The target is the CheA signal transduction histidine kinase from Pelosinus.

Target sequence: MELVSEKQFNELGTLLDDMKEYLCKFEKNCQQLPIEFHEADRSQALETLTQIMEGLNYYQKLVKSAAVLLTIDLSEVLYKDVSVASLLEQLCQIFASILEAAENEDYSLLTDIIEYDLIPAISISHELLVILQERYEERAI

Starting minibinder sequence: SIREEARRLEEEAERLSGKEALRVRMKLVLVDFEEVDDTPEDAEYQITYEKPESRERLEKRLGR

Every structure and binding outcome described here is a computational prediction, and none comes from measurement.

The first mutant combines p.Val29Ala, p.Phe33Ser and p.Arg55Lys. In binder helix 2, Val29 lies against target Met53, Glu54 and Phe95, and Phe33 fills a patch including Leu88, Leu91 and Phe95. Arg55, in helix 3, pairs with target Asp18. The mutant is predicted to bind more weakly than the starting design, which remains the baseline. It has no reliable pose, though shrinking two neighbouring hydrophobic side chains plausibly removes packing.

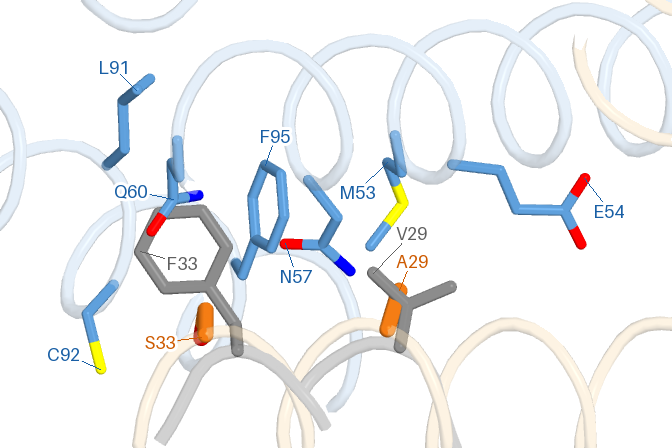
Mutations p.Phe33Ser and p.Val29Ala near target Met53 and Phe95, with old side chains gray, new ones orange and target residues blue. Each close-up shows one of several predicted models, with close polar atoms joined by dashes; only those that persist from model to model count as bonds in the text.

Mutations p.Val29Leu, p.Ile47Val and p.Leu58Val alter the same valine and two helix 3 residues: Ile47, which meets target Ser65 and Leu69, and Leu58, which meets target Gly55. Predicted binding is weaker. The binder cannot be placed with confidence; since all three substitutions stay hydrophobic, size or shape may be responsible.

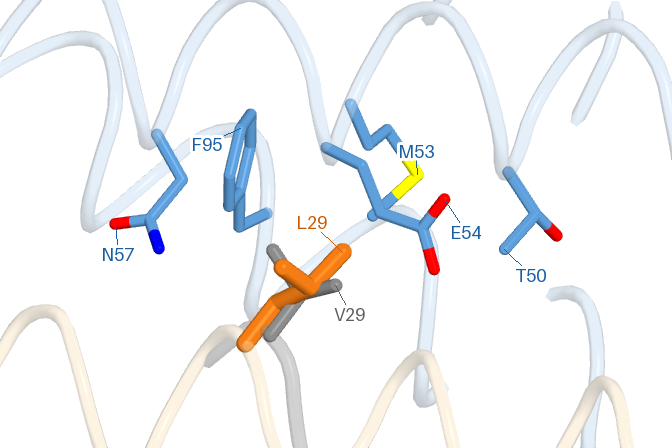
Mutation p.Val29Leu beside target Met53, Glu54 and Phe95.

With p.Phe33Asn, p.Glu56Trp and p.Arg57Ala, the ring against target Leu91 and Phe95 is replaced, along with two helix 3 residues lacking steady target contacts. This mutant is predicted to bind more weakly. Its pose is uncertain, but a small polar amide in place of the ring is a plausible cause.

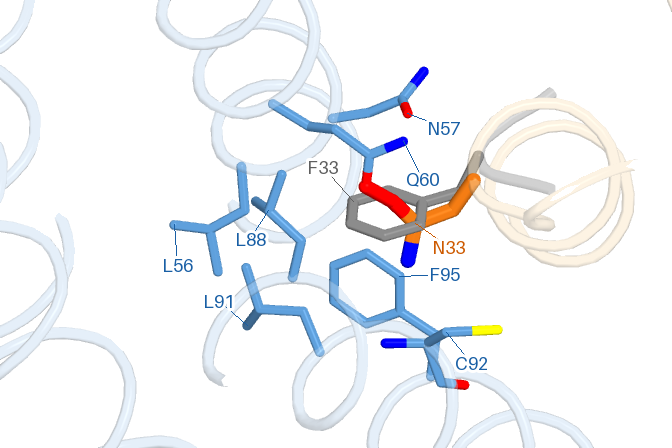
Mutation p.Phe33Asn among target Gln60, Leu91 and Phe95.

Another mutant carries p.Lys19Gly, p.Leu30Phe and p.Phe33His, all in helix 2. Lys19 grazes target Ser43, Glu105 and Tyr107, Leu30 rests on target Ala96, and Phe33 occupies the patch around target Phe95. The combination is predicted to bind far more weakly. No dependable pose emerges to distinguish a helix loosened by glycine from crowding at position 30 or added polarity at 33.

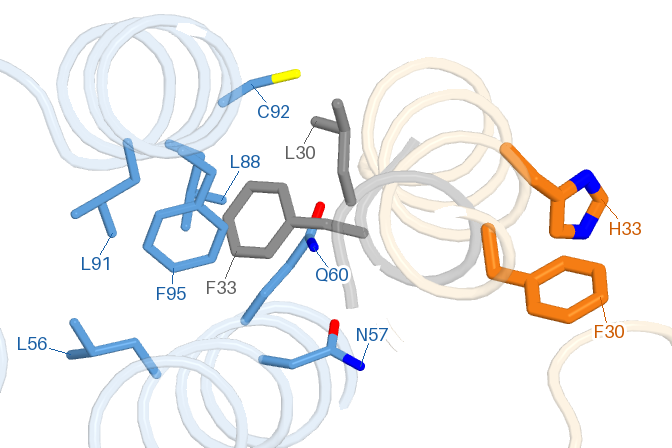
Mutations p.Phe33His and p.Leu30Phe, laid onto the baseline pose, near target Leu91, Cys92 and Phe95.

Mutation p.Asp37Ile falls in the loop between binder helices 2 and 3, where the aspartate only brushes target Lys64. The mutant is predicted to bind more tightly and becomes the baseline. Ile37 packs against target Leu88 and Glu89 and makes backbone hydrogen bonds to Gln60 and Lys64. Binder Asp32 now engages target Asn57 and Lys61, although binder Asp38 loses its salt bridge to Lys64. A hydrophobic side chain probably helps seat the loop.

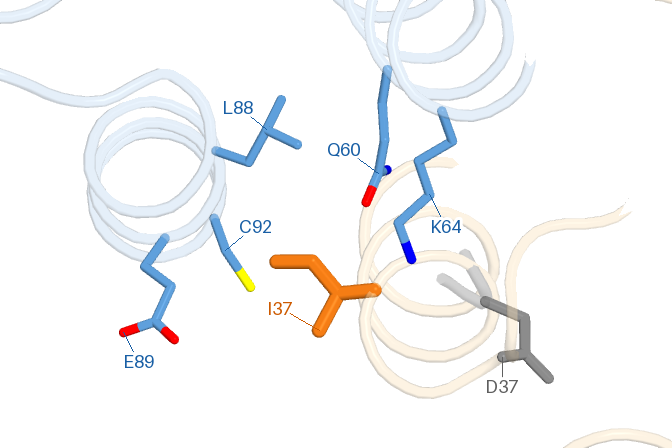
Mutation p.Asp37Ile near target Gln60, Lys64 and Leu88, with the old binder laid onto the new pose.

In helix 2, p.Leu22Ser and p.Phe33Gln replace a leucine touching target Leu46 and Glu47 and the ring beside target Phe95. Predicted binding is essentially unchanged, and the baseline stays. Ser22 retains Leu46 and adds a backbone hydrogen bond to target Thr50, while Gln33 hydrogen-bonds to target Gln60 and touches Cys92 and Phe95. These polar contacts may offset the lost packing and the lost salt bridges of binder Arg25.

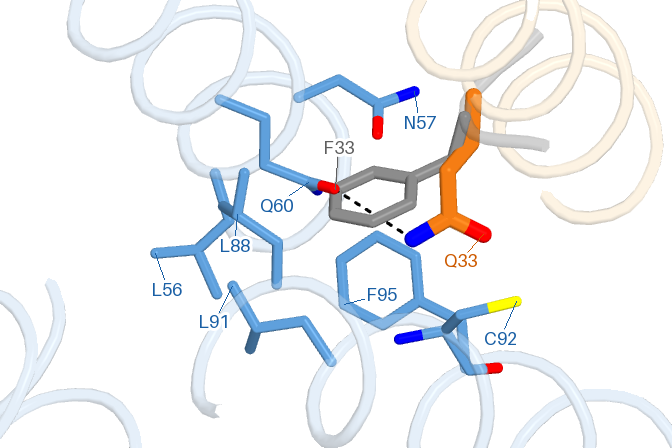
Mutation p.Phe33Gln beside target Gln60, Cys92 and Phe95.

Mutations p.Gln46Ser, p.Glu53Arg and p.Arg57Lys affect helix 3 residues with no persistent target contact in the baseline. The mutant is predicted to bind about as tightly and is not retained. Ser46 just reaches target Ser65, and the other two remain unengaged, which probably explains why even a charge reversal is tolerated.

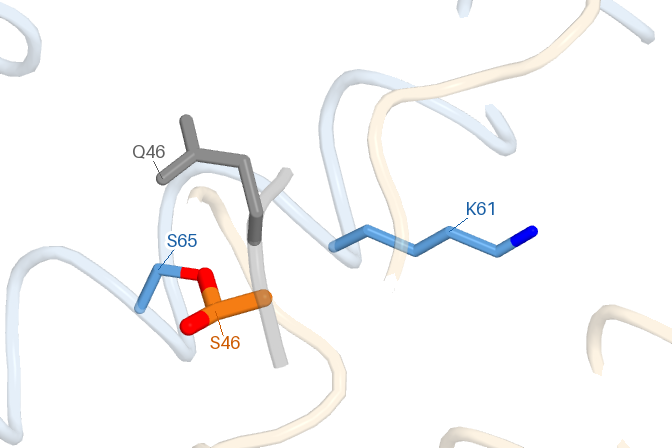
Mutation p.Gln46Ser near target Lys61 and Ser65, with the old binder laid onto the new pose.

Mutation p.Arg23Gly removes a helix 2 side chain that hydrogen-bonds to the backbone of target Ala102, lies against Glu103 and forms a salt bridge with Glu105. The resulting binder is predicted to bind more weakly. Gly23 scarcely reaches target Leu99, and binder Met26 loses target Met53. Both the missing contacts and glycine's poor helix propensity could contribute.

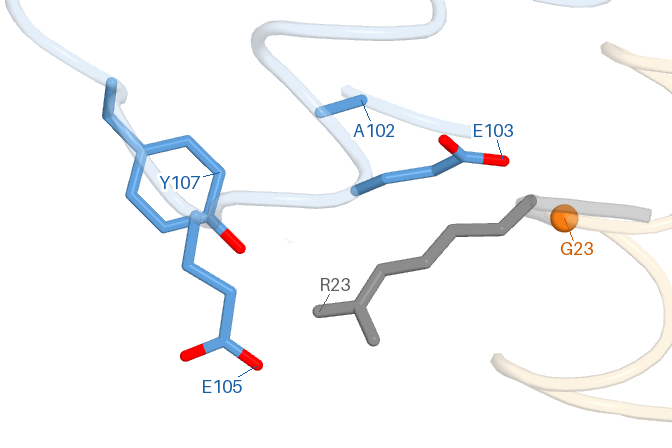
Mutation p.Arg23Gly opposite target Ala102, Glu103 and Glu105.

The pair p.Arg23Leu and p.Phe33Ser replaces that same arginine and the ring packed among target Leu88, Leu91 and Phe95. This mutant is predicted to bind far more tightly, and both mutations enter the baseline. The pose shifts: Leu23 lies on target Ala102 and Glu103, Ser33 makes a backbone hydrogen bond to target Lys64, and binder Met26 gains target Ile98 and Leu99. Helix 2 may settle better with a nonpolar residue at 23 and less bulk at 33. Neither mutation is isolated, and serine's presence in the first mutant suggests that context matters.

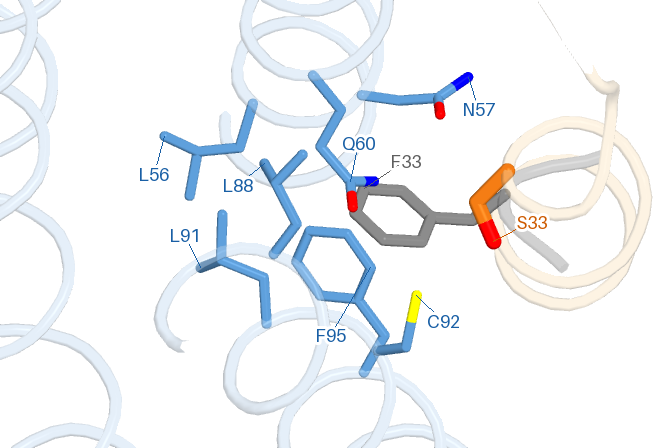
Mutation p.Phe33Ser near target Gln60, Leu88 and Phe95.

Next, p.Lys19Pro and p.Ser33Glu change a lysine now paired with target Glu105 and the serine bonded to target Lys64. Much weaker binding is predicted. Pro19 makes no lasting contact, while Glu33 keeps the backbone bond, hydrogen-bonds to target Gln60 and lies against Cys92 and Phe95. Placing a charge on this largely nonpolar patch may be costly, as may losing the salt bridge.

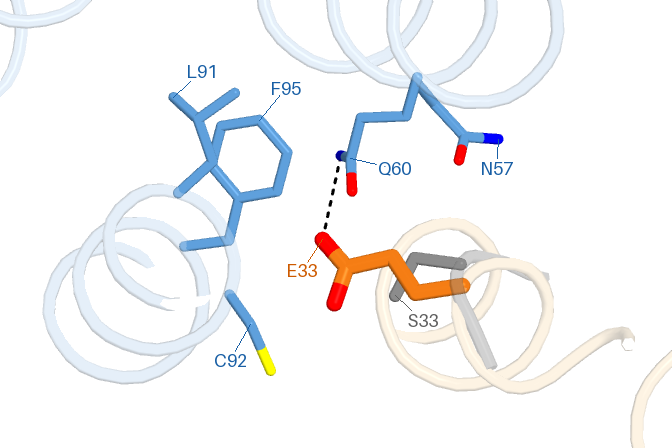
Mutation p.Ser33Glu beside target Gln60, Cys92 and Phe95.

Three charged residues change in p.Glu35Asp, p.Glu50Trp and p.Lys51Leu. Glu35 in the loop and Glu50 in helix 3 form salt bridges with target Lys61, while Lys51 touches target Leu15. The mutant is predicted to bind more tightly, so all three are carried forward. Asp35 makes a backbone hydrogen bond to target Lys64, Trp50 covers target Tyr58 and Lys61, and Leu51 nestles among target Leu15, Tyr58, Lys61 and Leu62. Greater nonpolar burial may outweigh the lost salt bridges, though the individual contributions are unresolved.

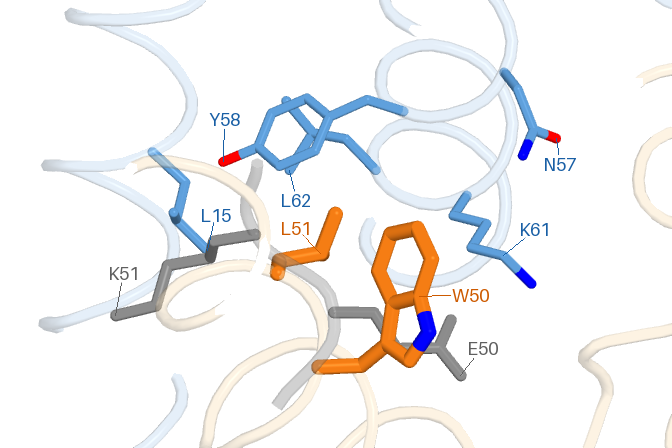
Mutations p.Lys51Leu and p.Glu50Trp against target Leu15, Tyr58, Lys61 and Leu62.

Mutations p.Leu30Trp and p.Glu34Ala alter helix 2 contacts with target Ala96 and Cys92, respectively, while p.Ala43Val alters a helix 3 contact with Ser65 and Val68. Predicted binding holds level, leaving the baseline in place. Trp30 spreads over target Cys92, Phe95 and Ala96, and Val43 adds target Leu69, but Ala34 disengages and binder Met26 loses target Leu99. Gains and losses may cancel.

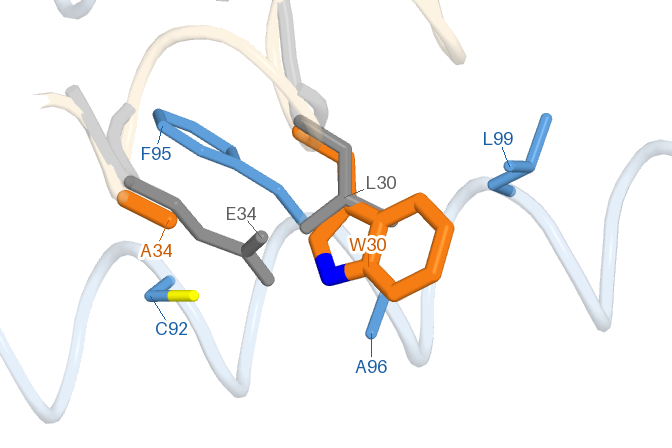
Mutations p.Leu30Trp and p.Glu34Ala near target Cys92, Phe95 and Ala96.

In helix 3, p.Arg55Met replaces an arginine that pairs with target Glu11 and Asp18 and lies along Leu15, Tyr22 and Tyr58. The mutant is predicted to bind about as tightly as the baseline, which is kept. Methionine preserves the packing and adds target Met19, suggesting that nonpolar contact can compensate for the salt bridges here.

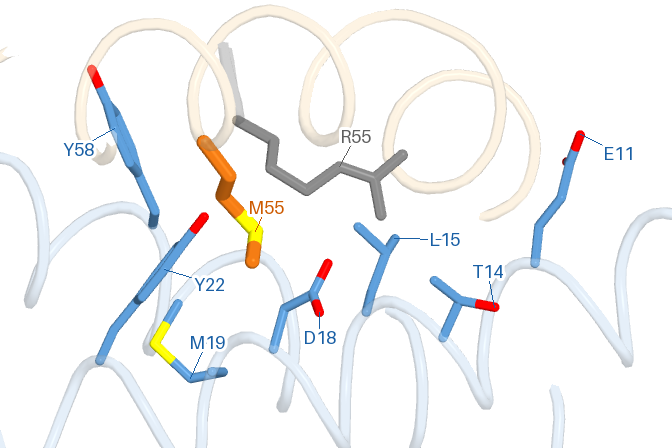
Mutation p.Arg55Met among target Leu15, Asp18, Met19 and Tyr22.

The mutant with p.Leu22Met and p.Ala43Leu changes the leucine on target Leu46, Glu47 and Thr50 and the alanine on Ser65 and Val68. It is predicted to bind more weakly. Met22 loses Thr50, and although Leu43 reaches target Leu69, binder Glu44 loses target Gln8 and binder Ile47 loses target Leu12 and Leu15. Extra bulk at 43 may prop helix 3 away, but position 22 could also contribute.

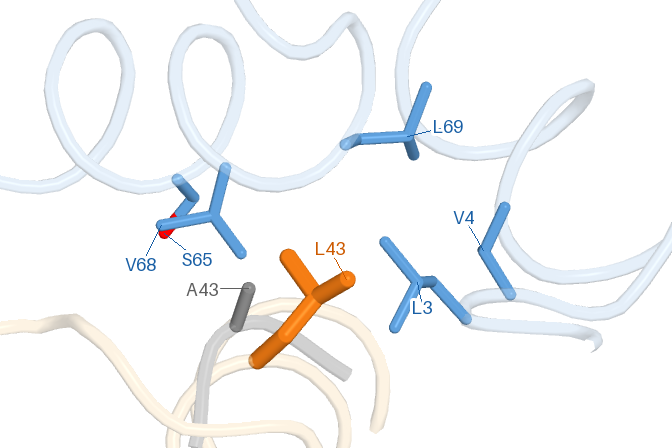
Mutation p.Ala43Leu beside target Ser65, Val68 and Leu69.

Mutations p.Leu23Phe, p.Asp38Pro and p.Arg55Val span the interface. Leu23 contacts target Ala102 and Glu103, loop residue Asp38 skims target Val68, and Arg55 reaches across target Glu11, Leu15, Asp18, Tyr22 and Tyr58. The prediction is for weaker binding. Phe23 keeps the same partners and Pro38 meets target Lys64 and Val68, but Val55 retains only Tyr22. Valine may be too short, or proline may distort the loop, since binder Ser33 loses its bond to Lys64.

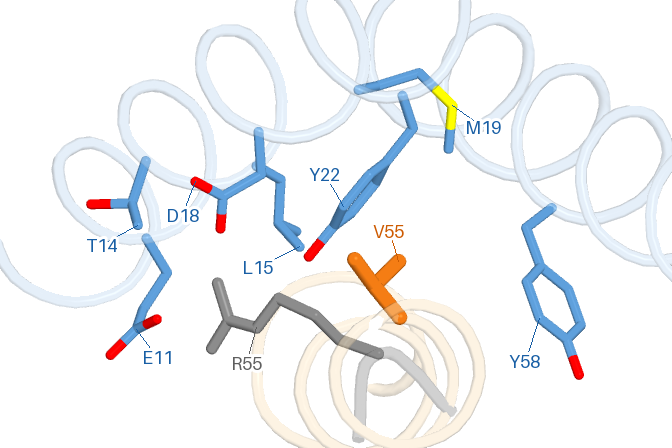
Mutation p.Arg55Val near target Glu11, Asp18 and Tyr22.

In helix 2, p.Lys19Tyr and p.Arg25Gln replace the lysine paired with target Glu105 and the arginine paired with Glu47 and Glu54. This mutant is predicted to bind more weakly. Tyr19 hydrogen-bonds to the target backbone at Ala102 and Glu103, and Gln25 rests on target Thr50, Met53 and Glu54. These neutral contacts apparently do not make up for lost charge pairing on an acidic surface.

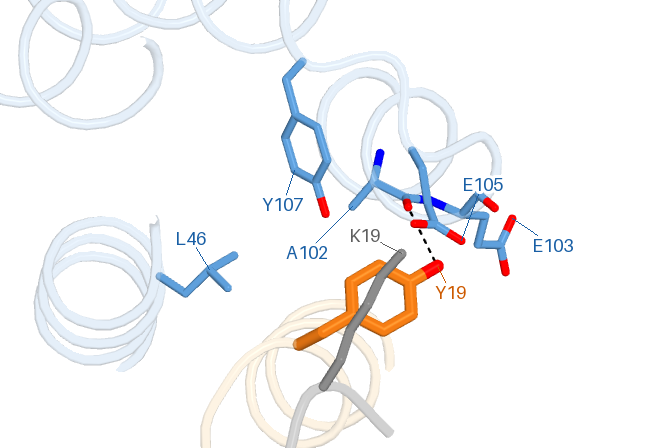
Mutation p.Lys19Tyr beside target Ala102, Glu103 and Glu105.

On its own, p.Arg55Lys exchanges the arginine bridging target Glu11 and Asp18 for another cation. Little changes in predicted binding, and the baseline stands. Lys55 keeps the Asp18 salt bridge and the packing against target Tyr22 and Tyr58. Taken with methionine and valine, this suggests that reach matters more than charge at this position.

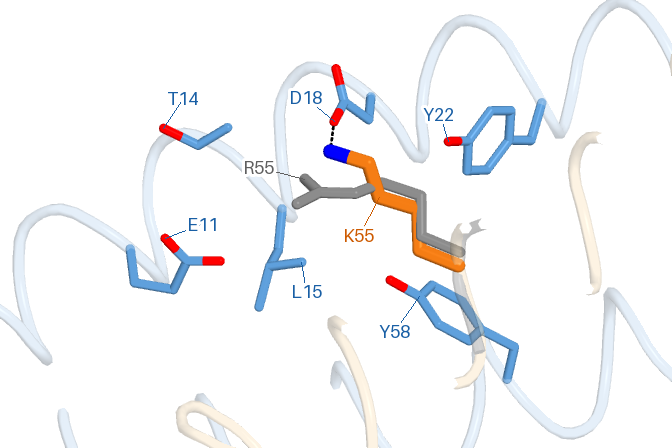
Mutation p.Arg55Lys among target Asp18, Tyr22 and Tyr58.

Mutations p.Lys19Pro and p.Trp50Glu replace the partner of target Glu105 and the ring covering Tyr58 and Lys61. The mutant is predicted to bind about as tightly and is not adopted. Pro19 has no stable contact, and Glu50 only grazes target Lys61, so the contacts do not explain this tolerance. By inference, Glu33 is the likelier liability in the earlier Pro19 mutant, and Trp50 is not essential to the gain it accompanied.

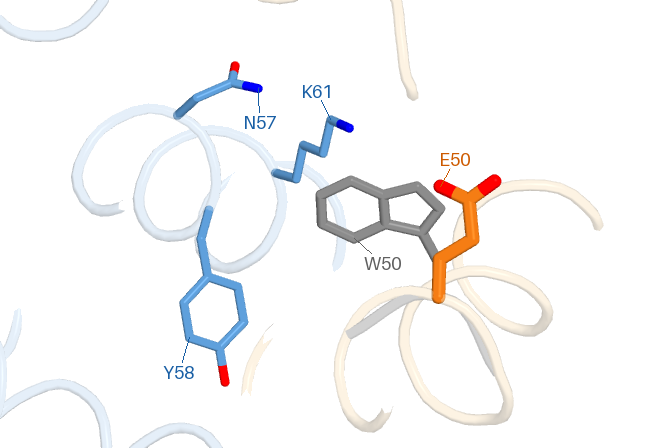
Mutation p.Trp50Glu near target Asn57, Tyr58 and Lys61.

The best design overall carries p.Arg23Leu, p.Phe33Ser, p.Glu35Asp, p.Asp37Ile, p.Glu50Trp and p.Lys51Leu. Its interface is modelled with confidence, and it is predicted to bind far more tightly than the starting design.

Final sequence: SIREEARRLEEEAERLSGKEALLVRMKLVLVDSEDVIDTPEDAEYQITYWLPESRERLEKRLGR

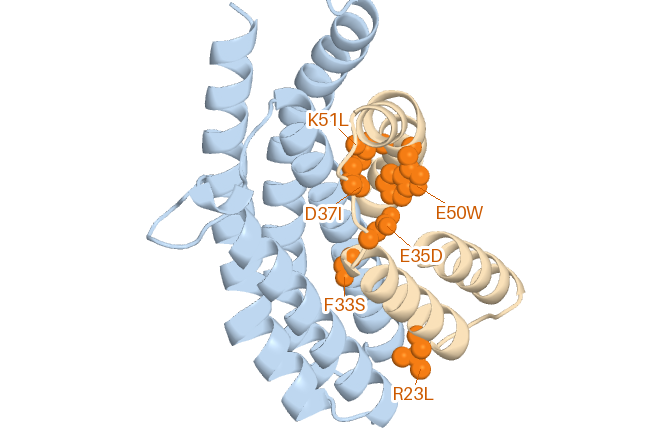
The whole final complex, with the target pale blue, the binder pale orange and side chains that differ from the start as orange spheres.

The predictions favor a binder with two hydrophobic helical faces flanked by complementary charges. On helix 2, Leu22, Leu23, Met26 and Val29 cover the target surface around Leu46, Met53, Phe95 and Ala102, while binder Arg25 pairs with target Glu47 and Glu54. A small, neutral serine is favored at 33 when combined with Leu23. Around the loop, the favored arrangement has hydrophobic Ile37, backbone hydrogen bonds to target Lys64, and binder Asp32 paired with target Lys61. On helix 3, Ile47 and Leu51 supply aliphatic packing around target Leu15, and position 55 suits a long side chain, whether arginine, lysine or methionine.

The predictions disfavor glycine at binder position 23. Less certainly, because these changes occur only in combinations, they also argue against negative charge at 33, neutralizing Arg25, resizing Val29, leucine at 43 and a short branched residue at 55.